Biochemist: A serine at the head of a helix stands out in this site, on a carrier domain-containing protein from Actinomycetes.

The target's sequence is: MLTNTPTARIIEEEIRVLLADTLDDDPIGPDDRFGDLGLNSLMLARLVIALEDETGLDPFSGDTSIVDVHTVGDLVGAYERALASRDEQPEPTEDAS

The starting minibinder is: SRLMRLFRRLSELVDELEEELEVPEFELERDPKTGRAYLDIEIRMKKRPEEIRKYRVRPGRIEIIYGSPPPEEIRPVFDLILEIVEAAN

Predicted starting complex, target first:
Amino acid sequence: MLTNTPTARIIEEEIRVLLADTLDDDPIGPDDRFGDLGLNSLMLARLVIALEDETGLDPFSGDTSIVDVHTVGDLVGAYERALASRDEQPEPTEDAS
Amino acid sequence: SRLMRLFRRLSELVDELEEELEVPEFELERDPKTGRAYLDIEIRMKKRPEEIRKYRVRPGRIEIIYGSPPPEEIRPVFDLILEIVEAAN
Repeated sequence: MLTNTPTARIIEEEIRVLLADTLDDDPIGPDDRFGDLGLNSLMLARLVIALEDETGLDPFSGDTSIVDVHTVGDLVGAYERALASRDEQPEPTEDAS
Repeated sequence: SRLMRLFRRLSELVDELEEELEVPEFELERDPKTGRAYLDIEIRMKKRPEEIRKYRVRPGRIEIIYGSPPPEEIRPVFDLILEIVEAAN
């Protein structure tokens, strides 16, 4: 079960946009694998591109690689860690919105 | 990250090539024996939709798994894929 954080909601919404034709109304949970949802690597990359445009966060600048993101929970965790790191090392303008 | 900027360039290029290339299917994976990233990609050109070509891309090399060598028309796609695989390692 995804948490009700703003990050988790944004990620779920973008997944539903990408998969609109194939995705049921069923809840998306943190243990759902992107492959099982119908997202291949290009679609996952496009999801992360859209998320970077919306959030201004780059969760993969550290030790976490997108190659190792397999579940929705992995992605939510990566973004939540990036958000926490930004608060410790503020960047001047990229996250203004 | 550099890898995410390369993915953005690839996404844009695939969109630019919409008239020539079906949206590729690819998987960026980690080899469990070595820990190194590689990328498998299947392509289909719109002028020959029945011909599927499959490649495995490792740092600095492209292996043909199935089909003909990469089409010259989409050479920039493979140049980007090589950069992506190198950046993933």

How do they meet?

Structural biologist: The binder's first strand runs past that serine, target S41, while its first helix lies against the target surface around R46 and I49. The structures are computed, and every effect comes from comparing how predicted interfaces rate, so nothing here is measured.

Biochemist: What does the binder replacement F26Y do?

Structural biologist: F26, on the first strand, packs against target S41 and L42 and hydrogen-bonds backbone to backbone with S41. Predicted affinity falls sharply, so the starting design remains the incumbent, our best so far. No reliable pose emerges; perhaps the added hydroxyl suits this close, partly oily contact poorly.

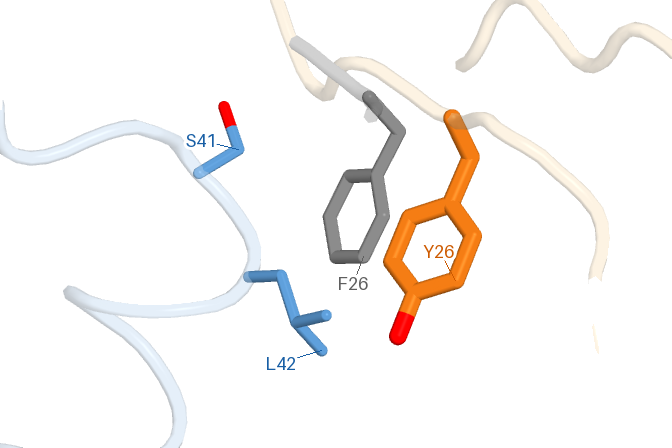
F26Y beside target S41 and L42, with the old side chain gray, the new one orange and target residues blue. Dashes in these pictures mark polar contacts in a single prediction; a bond that most other predictions lack is treated as absent in the text.

Biochemist: What about A37F, on the second strand?

Structural biologist: A37 only grazes target V67. The replacement is predicted to be tolerated, without gain. F37 rests on V67 and binder M4 reaches target I66, but binder L28 and R30 leave V67 and binder S1 loses its hydrogen bond to target D58. The ring seems merely to trade contacts.

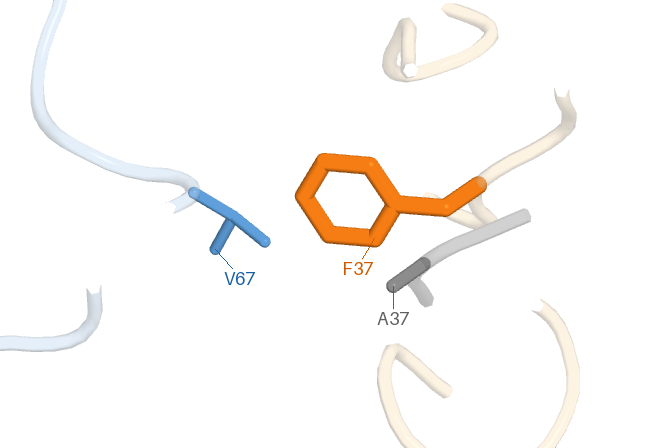
A37F beside target V67.

Biochemist: Suppose E12R and I64V come together?

Structural biologist: Neither E12, in the first helix, nor I64, in the fourth strand, steadily touches the target. The pair is predicted to improve binding and gives the new incumbent. The new residues make no steady contact either, so the contacts offer no explanation, and neither replacement can be credited alone.

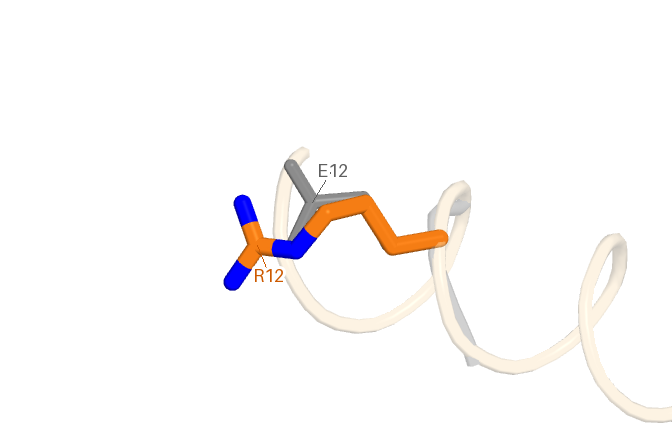
E12R, with no target residue near enough to draw.

Biochemist: And E27L, on the first strand?

Structural biologist: E27 lies against target N40 and hydrogen-bonds to S41. Predicted affinity holds level, and glutamate stays. Leucine just brushes S41, suggesting that the hydrogen bond contributes little.

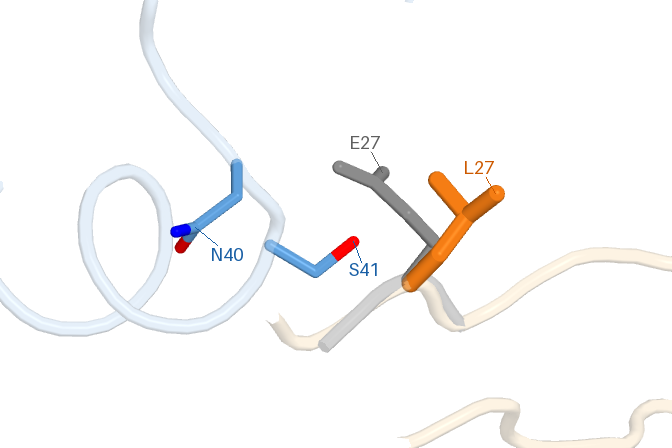
E27L beside target N40 and S41.

Biochemist: How does R30K fare?

Structural biologist: R30, further along that strand, packs on target V67 and forms a salt bridge with D68. Lysine is predicted to be very damaging and is dropped. It keeps those contacts, but binder L3, M4 and E27 lose target I66, F60 and N40, respectively. Meanwhile M4 gains target I49, and F26 gains a backbone hydrogen bond to S41. Arginine's broad, flat tip may hold the binder in an orientation that lysine cannot maintain.

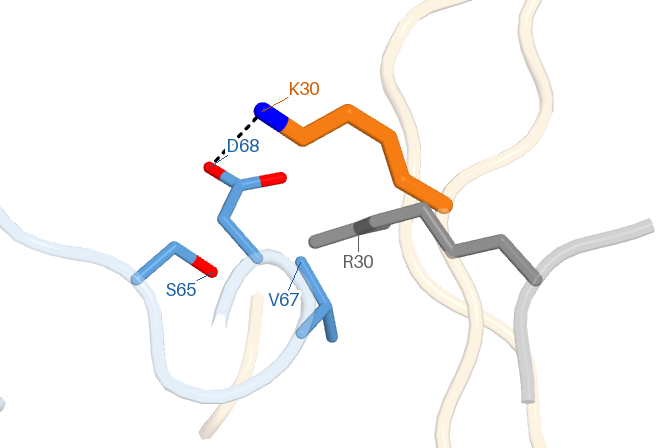
R30K beside target S65, V67 and D68.

Biochemist: What happens with V14I?

Structural biologist: V14, in the first helix, scarcely reaches target R46. Isoleucine is predicted to boost binding and joins the incumbent. It packs against target L42, so its extra carbon probably extends the hydrophobic contact that F26 already makes there.

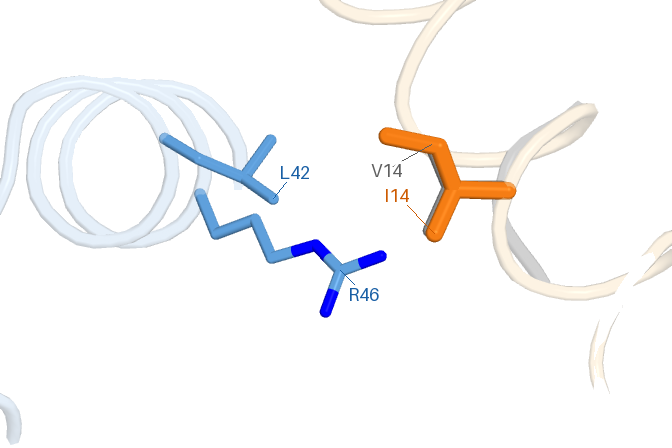
V14I beside target L42 and R46.

Biochemist: And I43V, on the second strand?

Structural biologist: I43 has no lasting contact with the target. Predicted affinity is essentially unchanged, so isoleucine remains. Valine stays clear of the target too, which probably explains the indifference.

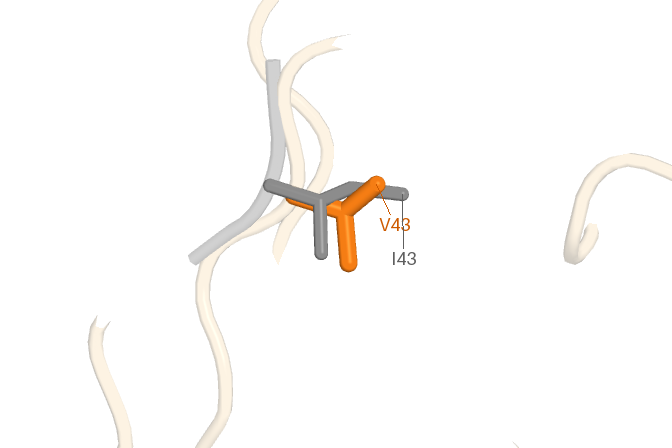
I43V, with no target residue within drawing range.

Biochemist: What does P24E do?

Structural biologist: P24, on the first strand, lightly touches target N40 and L42. Glutamate is predicted to be advantageous and is carried forward. It makes no steady target contact, while binder S1 leaves target S61 and binder S11 loses a backbone hydrogen bond to target R46. That does not explain the gain, though removing proline might let the strand settle better.

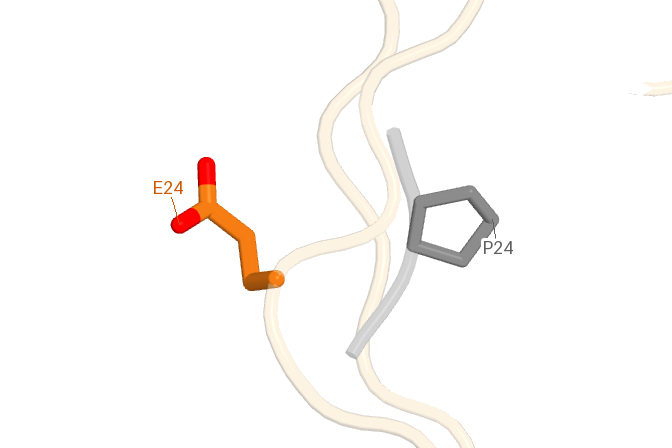
P24E, with the old binder laid onto the new pose and no target residue close enough to draw.

Biochemist: How about F26L with E27F?

Structural biologist: F26 has its backbone bond to target S41 and packs on S41 and L42, while E27 rests on N40. This variant is predicted to diminish binding and is set aside. The new residues retain all those contacts. Leucine may fill the space less well, or phenylalanine may suit polar N40 poorly; the pair cannot tell us which.

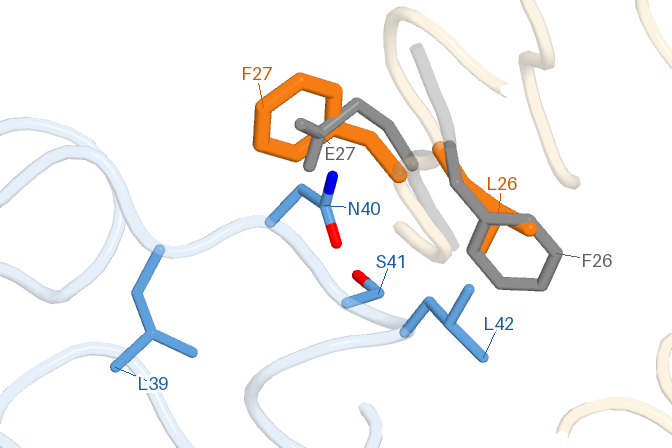
F26L and E27F beside target L39, N40, S41 and L42.

Biochemist: What about D15W, in the first helix?

Structural biologist: D15 forms a salt bridge with target R46. Tryptophan is predicted to leave binding much the same, and is not adopted. It hardly touches R46, so the bridge looks dispensable, perhaps because water competes for those charges.

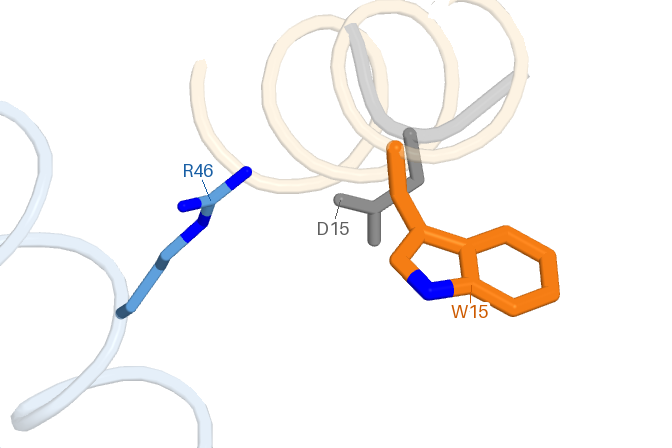
D15W beside target R46.

Biochemist: And L28H together with A37M?

Structural biologist: L28, on the first strand, packs on target V67 and hydrogen-bonds through its backbone to S41; A37 skims V67. Predicted affinity falls steeply, and the incumbent stands. H28 keeps leucine's contacts and adds packing and a hydrogen bond with S41. M37 still only skims V67, and binder R30 loses its packing there. A polar ring beside V67, or crowding of R30, could be responsible, but neither replacement is isolated.

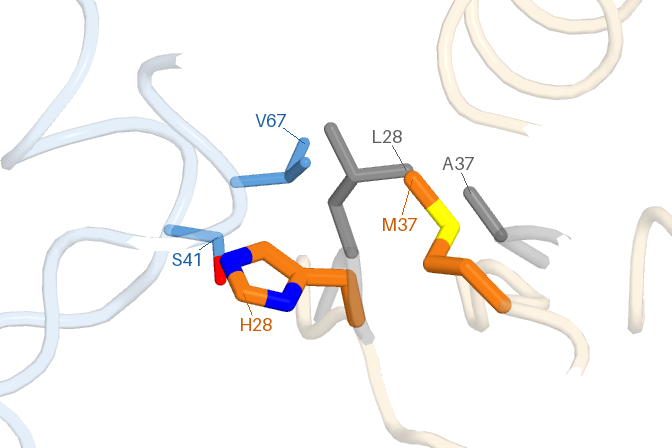
L28H and A37M beside target S41 and V67.

Biochemist: What if I14V comes with D40N?

Structural biologist: Binder I14 packs on target L42, and binder D40, on the second strand, has no steady target partner. The pair is predicted to be tolerated but is not kept. V14 gives up L42 and just grazes R46, while the new asparagine finds no partner. Either D40N compensates or isoleucine's earlier advantage matters less in this background.

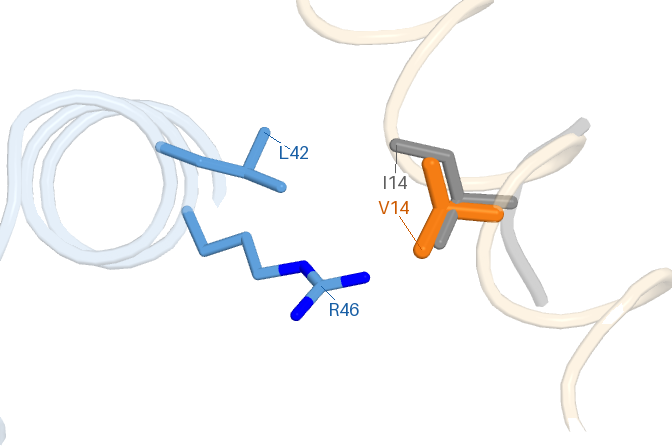
I14V beside target L42 and R46.

Biochemist: How does S11T fare?

Structural biologist: S11, in the first helix, hydrogen-bonds to target R46. Predicted affinity hardly moves, and serine stays. Threonine packs against R46 instead, apparently an even exchange.

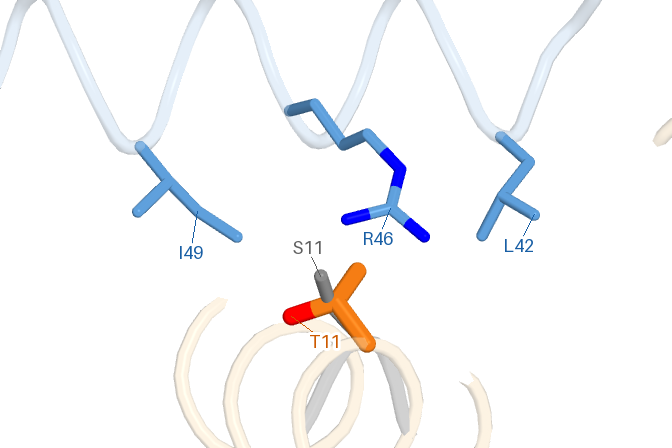
S11T beside target L42, R46 and I49.

Biochemist: What about R8F combined with R30K?

Structural biologist: R8, in the first helix, lies on target I49 and forms salt bridges with E52 and D53; R30 engages V67 and D68. The combination is predicted to impair binding severely and is discarded. F8 keeps I49 but loses the bridges. K30 keeps its partners, yet binder L3 and M4 again leave target I66 and F60. R30K alone carried a large predicted penalty, so R8F's share is unclear from this variant.

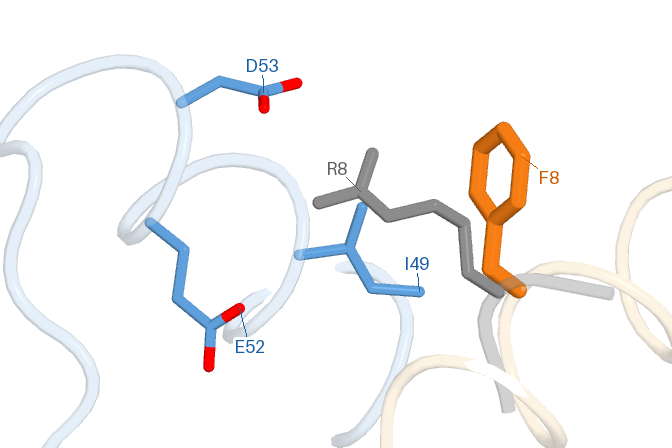
R8F beside target I49, E52 and D53.

Biochemist: And S11V?

Structural biologist: This removes the hydroxyl from the serine that bonds to target R46. Valine is predicted to be tolerated, with no advantage, so the incumbent holds. It packs on target R46 and I49. As with threonine, modest packing seems to substitute for the hydrogen bond.

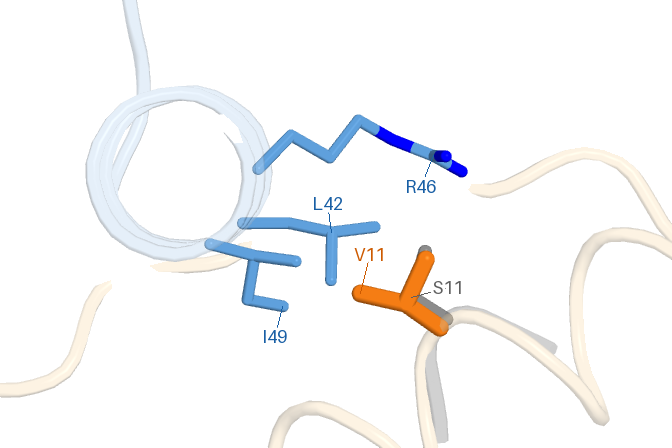
S11V beside target L42, R46 and I49.

Biochemist: What does D15E do?

Structural biologist: It lengthens the acid paired with target R46. Predicted affinity stays about level, and aspartate is retained. Glutamate makes only glancing contact with R46, which, like tryptophan, suggests that little depends on this bridge.

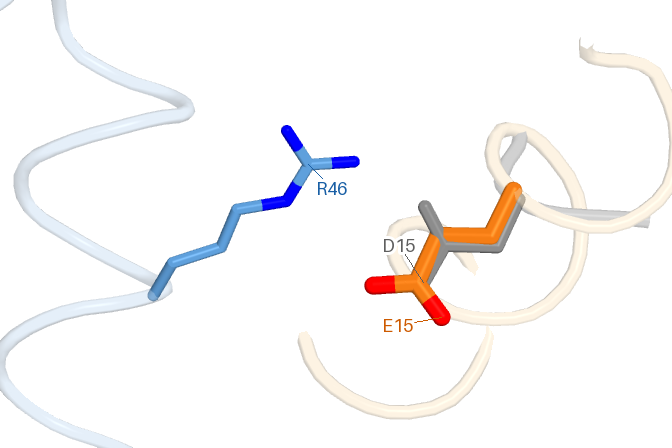
D15E beside target R46.

Biochemist: And R8F by itself?

Structural biologist: R8 spans target I49 and the acidic pair E52 and D53. Phenylalanine is predicted to diminish binding, though less than in combination with R30K, and arginine stays. The ring still packs on I49 but cannot pair with the acids, so the lost salt bridges are the likely cost.

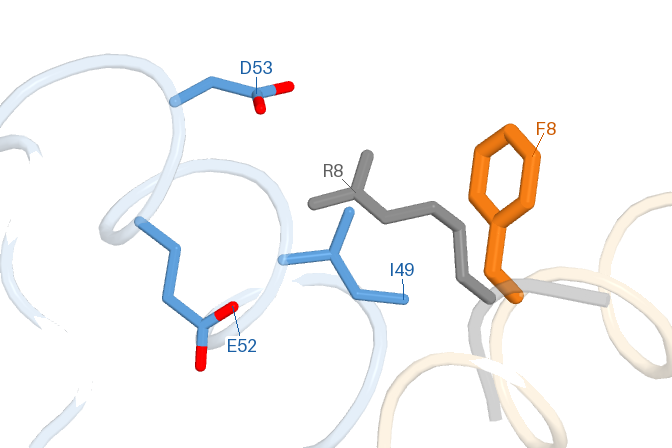
R8F beside target I49, E52 and D53.

Biochemist: Which design comes out best overall?

Structural biologist: The one carrying E12R, V14I, P24E and I64V. It is predicted to improve binding greatly over the start, with a confidently modelled interface.

Its sequence is: SRLMRLFRRLSRLIDELEEELEVEEFELERDPKTGRAYLDIEIRMKKRPEEIRKYRVRPGRIEVIYGSPPPEEIRPVFDLILEIVEAAN

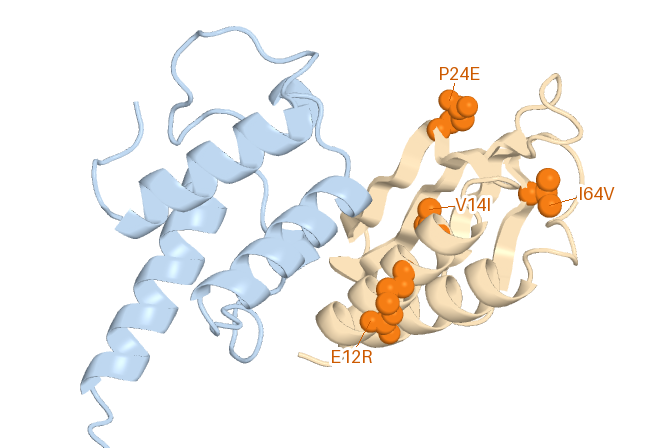
The final complex, with the target pale blue, the binder pale orange and side chains that differ from the start as orange spheres.

Biochemist: So what does this target want from a binder?

Structural biologist: The predictions favor a strand whose backbone hydrogen-bonds to target S41, with phenylalanine at binder position 26 against target L42 and leucine at 28 against V67, although that leucine was only replaced as part of a pair. They favor arginine at binder 30 for target V67 and D68, and at binder 8 for target I49, E52 and D53. Isoleucine at binder 14 seems helpful against L42. Binder L3, M4 and F7 cover the hydrophobic patch of target A45, V48, F60 and I66, but were never varied.

Binder positions 11 and 15, facing target R46, are permissive, and 27 accepts leucine. Glutamate at 24 and the E12R and I64V pair are favored without steady target contact. The predictions argue against tyrosine at 26, lysine at 30, phenylalanine at 8, and the pairs F26L with E27F and L28H with A37M.